# A nanobody interface with toxin CcdB

The target was toxin CcdB from Myxococcota.

Target sequence: MAQFDVYKNVRGGKFSLLLDVQTDLLARLATRVVVPMATVKQYGATPISRLNPIFKIQGARYVLVFQELAAIEANGLGEQVGTLAAHRAELVAALDLLLTGI

Starting nanobody, numbered sequentially along the chain: QVQLQESGGGLVQSGGSLRLSCAASRNISSFDTMGWYRQAPGNQRELVASIDFKGRAKYVDSVKGRFTISRDIAENTVYLQMNSLNPEDTAVYYCKGTYKGLTRILNYWGKGTQVTVSS

Here is the predicted structure of the unmutated complex.
């Protein structure tokens, strides 16, 4: 379990994947802060620039819905399906926009 | 604040048709489920039809084959096409939207629109 790993959402629904955005320094906490991910088709709305980046995971395009992040219990994270660590700059930019406005 | 506004109700003769609309103030694609409920005088509010985020519809048995739920994501509107109406369909019809976030479930209701079916 590392920062920016992508997991299946055990609860299912339109947010089928979860992005773990919690720092590895806090890996022992019982919760993880996650950003929900929905396919572009199922999200349906126009993604907000910088806040809702889109990445391909296992052949499907997913919108990262940063404005809907939440802390969840670690048992809500299912099987790991990938990582977005290579896109750290874009992910941090979305968090910066959400939390600080710059 | 999500707001839902129903329209298209009114008086119609038995056997007639009406199309109800539910306009949302926000993108309806963000709802996990949208649906129509109805309440006749002296009865509990009951589900009529629902449509989920994948576009899959469900209906109560009494309206199957007569009613069709649909949505127009571009117009942020959910529809209920009501055909072959009979007096037992007389009720106030309510639009409902359900948003399922990571940690919470939120339900939004419209104020309702009256449908009256005369013989």
């Amino acid at each position: 379990m590392a920062q920016f790993d992508v997991y299946k959402n055990v609860r299912g629904g339109k947010f089928s994947l979860l992005l773990d955005v919690q720092t590895d320094l806090l890996a022992r906490l019982a919760t993880r802060v996650v950003v929900p991910m929905a396919t572009v088709k199922q999200y349906g709305a126009t993604p907000i620039s910088r806040l809702n980046p889109i990445f391909k995971i296992q052949g499907a395009r997913y919108v990262l819905v940063f404005q809907e992040l939440a802390a969840i219990e670690a048992n809500g994270l299912g099987e790991q399906v990938g990582t977005l660590a290579a896109h750290r700059a874009e992910l941090v930019a979305a968090l910066d926009l959400l939390l600080t406005g710059i | 604040q999500v707001q839902l506004q129903e329209s298209g109700g009114g008086l119609v003769q038995s056997g007639g048709s009406l199309r109800l609309s539910c306009a949302a103030s926000r993108n309806i694609s963000s709802f996990d489920t949208m649906g129509w409920y109805r309440q006749a005088p002296g009865n509990q509010r009951e589900l009529v039809a629902s449509i989920d985020f994948k576009g899959r519809a469900k209906y109560v048995d009494s309206v199957k084959g007569r009613f069709t739920i649909s949505r127009d994501i571009a117009e942020n509107t959910v529809y209920l096409q009501m055909n072959s109406l009979n007096p037992e369909d007389t009720a106030v019809y309510y639009c409902k939207g359900t948003y399922k976030g990571l940690t919470r479930i939120l339900n939004y209701w419209g104020k309702g629109t009256q449908v009256t079916v005369s013989s």

All structures and outcomes here were computed, and no statement about binding has been checked by experiment.

## The CDR1 and CDR3 loops

The first mutant changed the binder's S to P at position 30 and Y to H at position 99, and it far outperformed the starting design in silico. In CDR1, P30 exchanged a backbone hydrogen bond to target K14 for packing against target Y43 and A45, suitable partners for a nonpolar ring. In CDR3, H99 kept tyrosine's hydrogen bond to target E68, bonded to K14 where tyrosine had only rested against it, and reached target F15. Binder S29 switched its hydrogen bond from the target's Y43 backbone to E68, while binder K100 gained a bond to the target's R11 backbone. Neither change could be credited alone, and both passed into the incumbent, the best design so far.

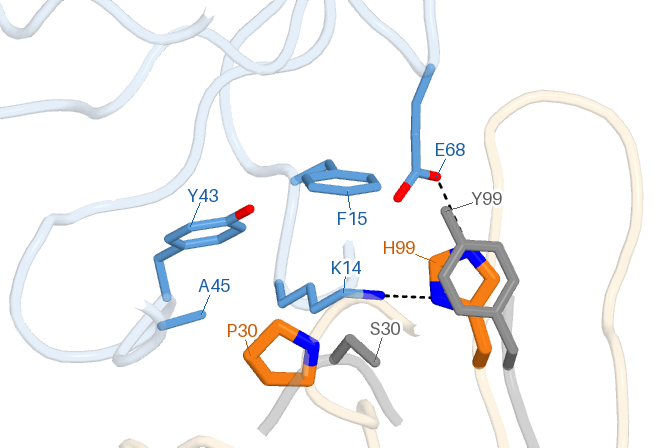
S to P at position 30 and Y to H at position 99 near target K14, F15, Y43, A45 and E68, with old side chains gray, new ones orange and target residues blue. Here and below, any dashes link polar atoms that lie close in one sampled model; a bond that most other predictions lack is treated as absent in the text.

Changing D to Y at position 32 in CDR1 was predicted to be very harmful. The aspartate had held target K14 through a salt bridge, packing and a hydrogen bond to its backbone. The mutant could not be placed reliably, plausibly because a bulky, neutral ring could not replace that charge pairing.

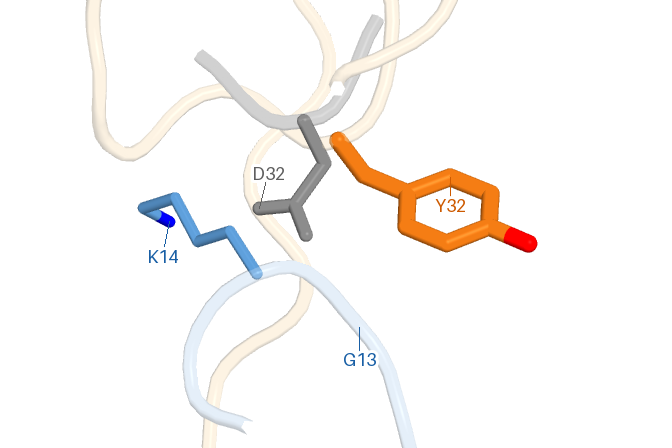
D to Y at position 32, overlaid on the earlier pose beside target G13 and K14.

A change of P to D at position 30 was computed to be unfavorable. D30 gave up the packing against target Y43 and A45 for a backbone hydrogen bond and a salt bridge to target K14. Meanwhile, binder D32 lost its salt bridge and H99 its hydrogen bond to that lysine, suggesting that the new carboxylate competed with existing partners.

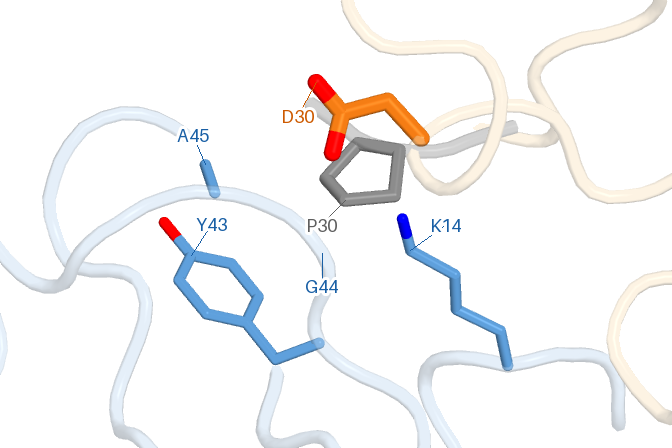
P to D at position 30, with target K14, Y43, G44 and A45.

The mutant with L to R at position 102 underperformed badly in silico. This CDR3 leucine had lain against target P36, L69 and A70 while its backbone bonded to target R11. No dependable pose emerged for arginine, whose charge probably suited neither the nonpolar patch nor the nearby R11.

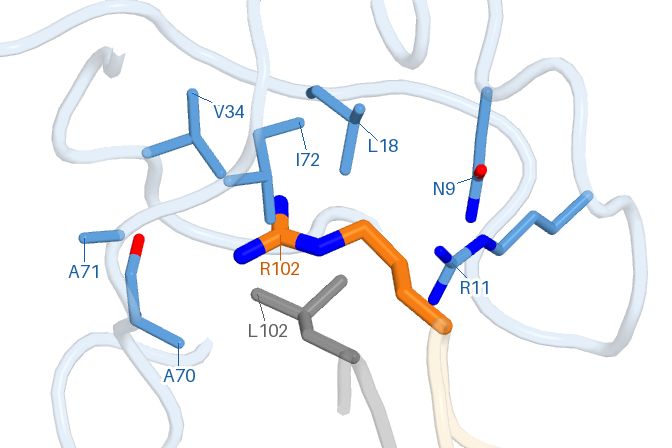
L to R at position 102, overlaid on the earlier pose near target R11, L18, V34 and A70.

## CDR2 and the neighboring loops

In CDR2, F to I at position 53 was predicted to weaken binding greatly. The phenyl ring had covered target G13, K14 and Q42, whereas the mutant's placement was uncertain. Glycine leaves its backbone exposed, and a flat ring may have fitted there better than a branched chain.

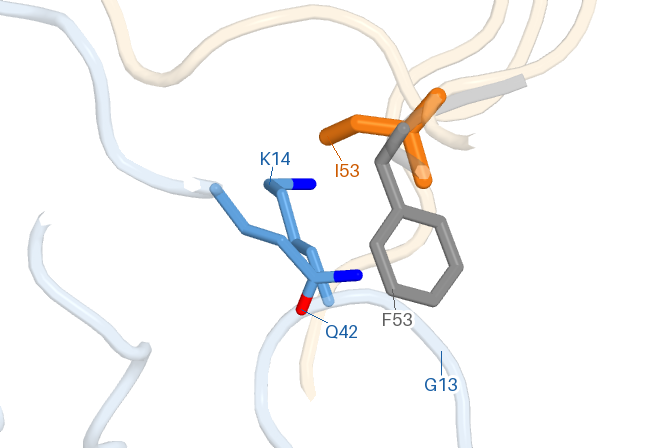
F to I at position 53, beside target G13, K14 and Q42.

Changing F to L at position 31 in CDR1 was predicted to be harmless, though it brought no gain and was not kept. Phenylalanine had only grazed target K14 and leucine made no lasting contact, consistent with a minor role at the interface.

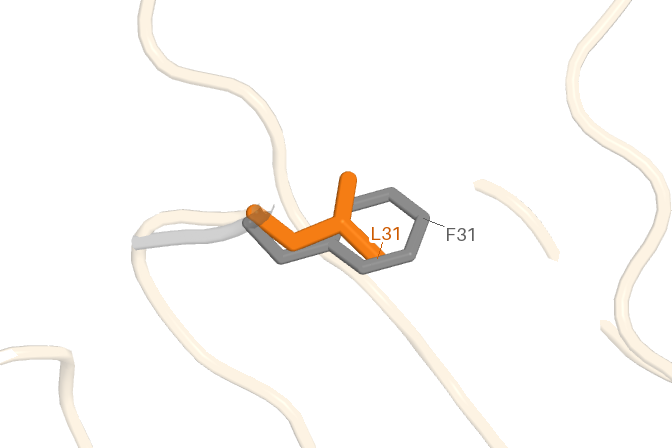
F to L at position 31, with no target residue close enough to draw.

Together, P to R at position 30 and T to N at position 103 underperformed the incumbent in silico. N103 formed a hydrogen bond to the backbone of target A71, which threonine had merely brushed. R30, however, made only glancing contact with target K14 and Y43, and binder S29 lost its bond to target E68. Losing proline's packing may have outweighed the new bond.

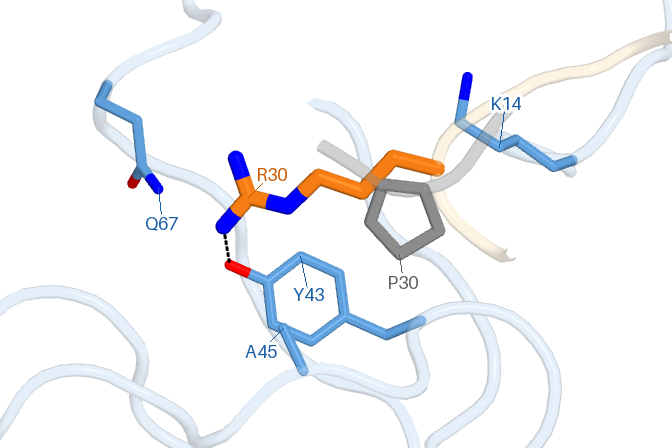
P to R at position 30, near target K14, Y43, A45 and Q67.

Pairing D to T at position 32 with L to M at position 102 was computed to be strongly unfavorable. Threonine removed the charge facing target K14, and methionine reshaped the side chain that had met target P36, L69 and A70. With no trustworthy pose, either change or both could have been responsible.

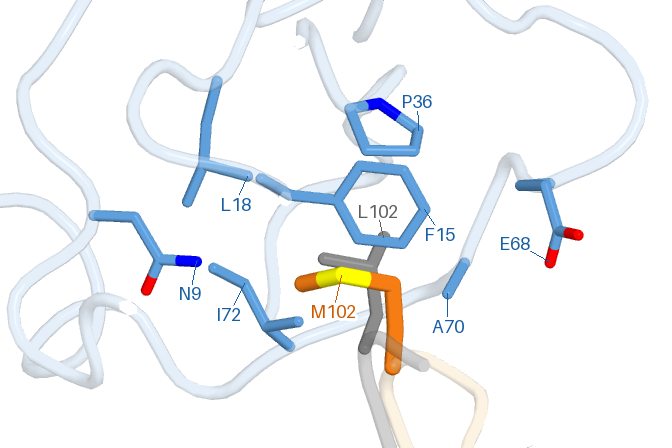
L to M at position 102, among target F15, L18, P36 and A70.

The CDR2 change of K to D at position 54 was predicted to be very harmful. Aspartate hydrogen-bonded to target Q42, which lysine had scarcely reached, while binder L102 lost its packing against target L69. These small shifts did not explain so large a decline.

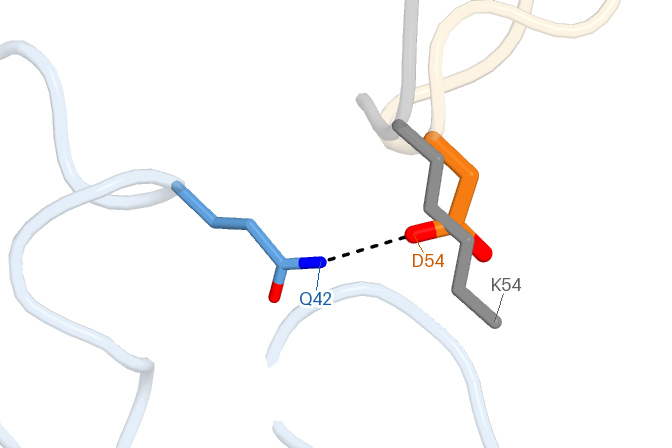
K to D at position 54, beside target Q42.

A mutant combining P to I at position 30 and H to I at position 99 fell far short of the incumbent in silico. Its pose was unresolved. Isoleucine's side chain could not reproduce histidine's hydrogen bonds to target K14 and E68, although losing proline beside target Y43 and A45 may also have mattered.

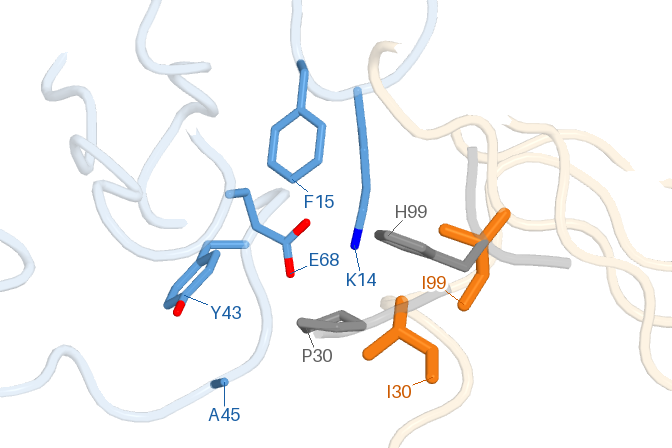
P to I at position 30 and H to I at position 99, with target K14, F15, Y43, A45 and E68.

With F to G at position 53, predicted binding weakened sharply. Glycine left no side chain to cover target G13, K14 and Q42, and no convincing pose was found. Taken with the isoleucine mutant, this suggested a need for a broad, perhaps specifically aromatic, surface.

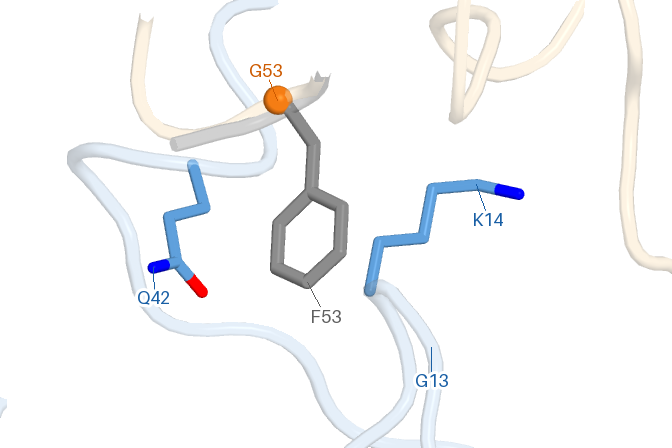
F to G at position 53, overlaid on the earlier pose beside target G13, K14 and Q42.

## CDR1 beside target A45

Changing S to L at position 29 was computed to be favorable, and this mutant became the incumbent. Leucine gave up serine's hydrogen bond to target E68 and only skimmed A45 and E68, while binder L102 lost contact with target L69. The gains lay nearby: binder N27 settled against target A45 and formed a backbone-to-backbone hydrogen bond with T46, and binder P30 added packing against target K14. Leucine may therefore have helped indirectly, by letting CDR1 sit differently.

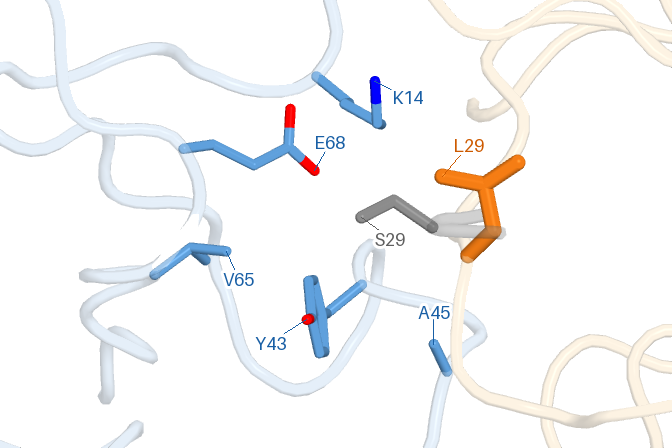
S to L at position 29, near target K14, Y43, A45, V65 and E68.

Against this new incumbent, L to I at position 29 with P to H at position 30 underperformed severely in silico. The complex could not be modelled with confidence. Proline's contacts with target K14, Y43 and A45 made its loss the likelier cause, but isoleucine's branching near the backbone could also have disturbed the loop.

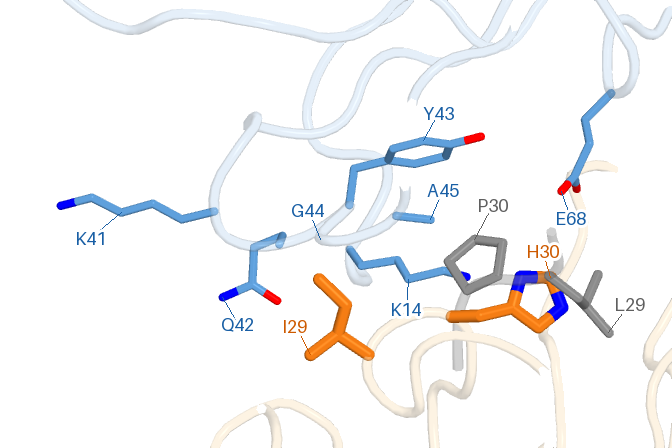
L to I at position 29 and P to H at position 30, near target K14, Y43, A45 and E68.

## The loops around target K14

In CDR3, K to Q at position 100 was computed to be neutral and was not retained. The hydrogen bond to the backbone of target R11 disappeared, but the residue's own backbone still bonded to target K14. The lysine side chain thus appeared replaceable.

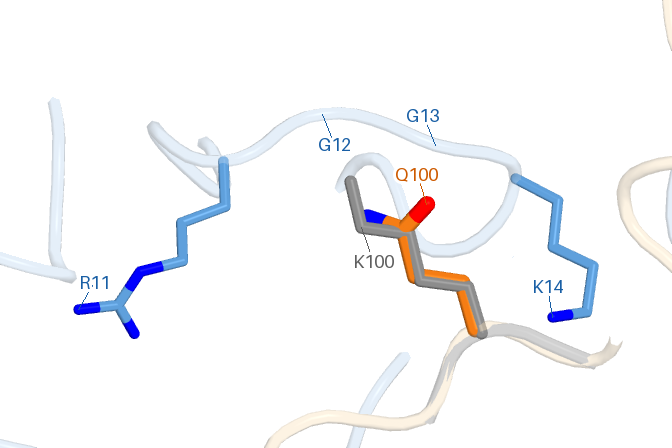
K to Q at position 100, alongside target R11, G12, G13 and K14.

Combining N to S at position 27 with D to E at position 32 was predicted to weaken binding substantially. S27 lost asparagine's hydrogen bonding to target T46. E32 still touched target G13 and K14 and bonded to the K14 backbone, but formed no salt bridge, and binder H99 and K100 lost their bonds to that lysine. The longer acid may have misplaced its charge, though its effect was not isolated.

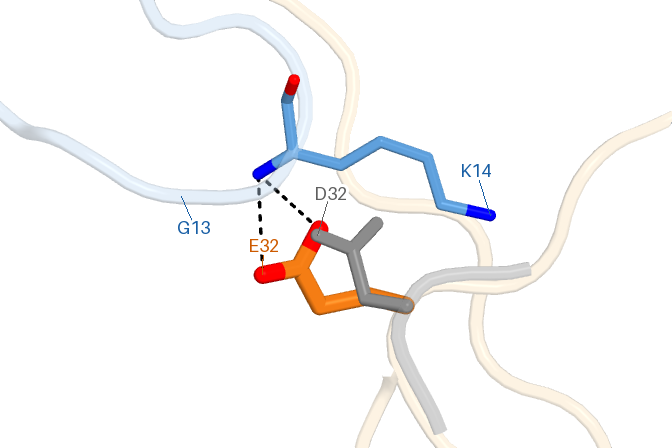
D to E at position 32, beside target G13 and K14.

The mutant carrying P to R at position 30 and K to Q at position 54 was computed to be highly unfavorable. It had no reliable pose. Proline had fitted against target K14, Y43 and A45, while binder K54 had hardly met target Q42, yet the earlier result at position 54 meant that neither change could be dismissed.

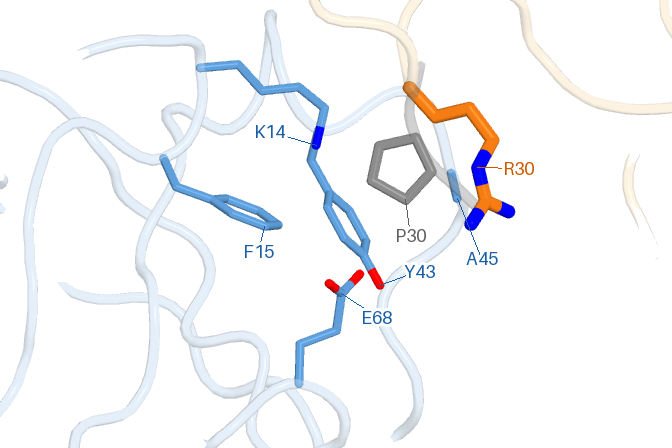
P to R at position 30, with target K14, F15, Y43, A45 and E68.

When P to M at position 30 accompanied F to L at position 31, the mutant greatly underperformed in silico. M30 lay against target Y43 and made a backbone bond to K14, but no longer reached A45. Binder N27 and K100 lost their backbone bonds to target T46 and K14, respectively. Since L31 again made no stable contact and had been harmless alone, methionine was the probable cause.

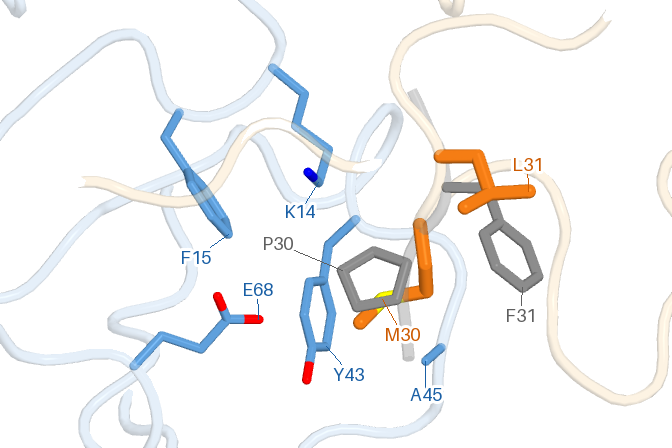
P to M at position 30 and F to L at position 31, near target K14, Y43 and A45.

Changing P to S at position 30 along with R to G at position 104 was predicted to be very harmful. Serine only brushed target K14 and Y43. Binder N27 shifted from target A45 to G44 and lost its backbone bond with T46, and binder D32 lost its salt bridge. Position 104 had no persistent target contact in either form, which pointed toward proline's removal, although glycine might have loosened CDR3.

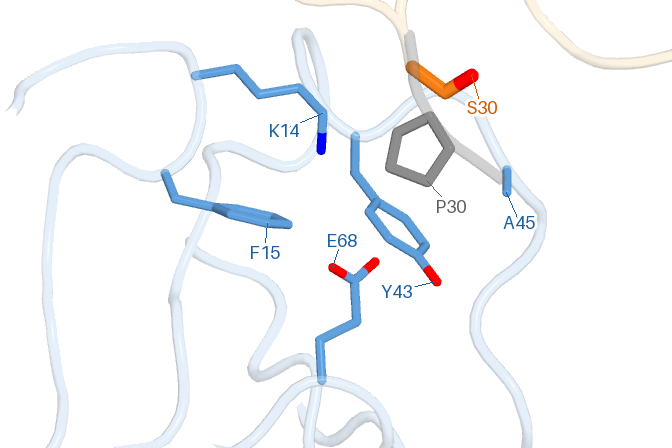
P to S at position 30, beside target K14, Y43 and A45.

The pair of L to M at position 29 and D to I at position 32 was computed to be strongly unfavorable. No pose could be assigned with confidence. Binder L29 had made little direct contact, whereas isoleucine removed the carboxylate paired with target K14, the more plausible source of the decline.

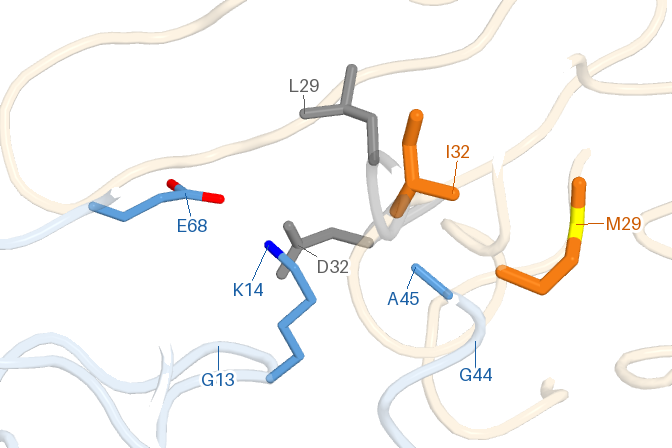
L to M at position 29 and D to I at position 32, overlaid on the earlier pose near target G13, K14, A45 and E68.

## The interface as a whole

The best design carried S to L at position 29, S to P at position 30 and Y to H at position 99. It far outperformed the starting nanobody in silico, and its interface was predicted with moderate confidence.

Final sequence: QVQLQESGGGLVQSGGSLRLSCAASRNILPFDTMGWYRQAPGNQRELVASIDFKGRAKYVDSVKGRFTISRDIAENTVYLQMNSLNPEDTAVYYCKGTHKGLTRILNYWGKGTQVTVSS

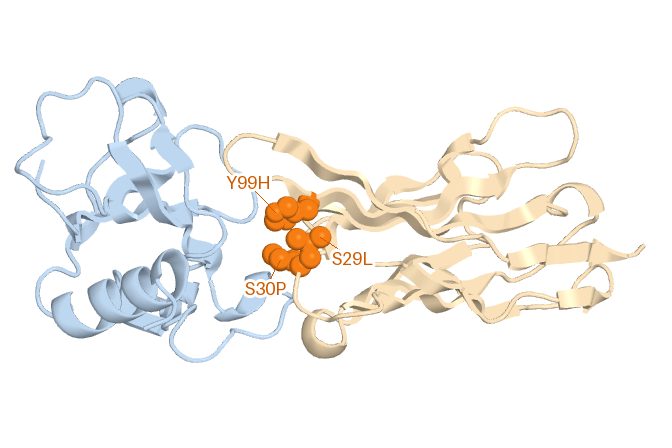
The final complex, with the target pale blue, the binder pale orange and side chains that differ from the start as orange spheres.

The predictions favored a binder that surrounded target K14. This meant a short acid at binder position 32, an aromatic ring at 53 and a hydrogen-bonding side chain such as histidine at 99, which also reached target E68. Along target residues 43 to 46, they favored proline at binder position 30, leucine at 29 and a hydrogen-bonding asparagine at 27. Leucine at 102 supplied a nonpolar partner for target P36 and A70, while positions 31 and 100 tolerated leucine and glutamine, respectively.

The predictions argued against a positive charge at binder position 102, an acid at 30 or 54, and trading established packing for a new polar contact. Above all, they favored keeping P30, D32 and F53, since every mutant that replaced one of them, alone or with another change, underperformed in silico.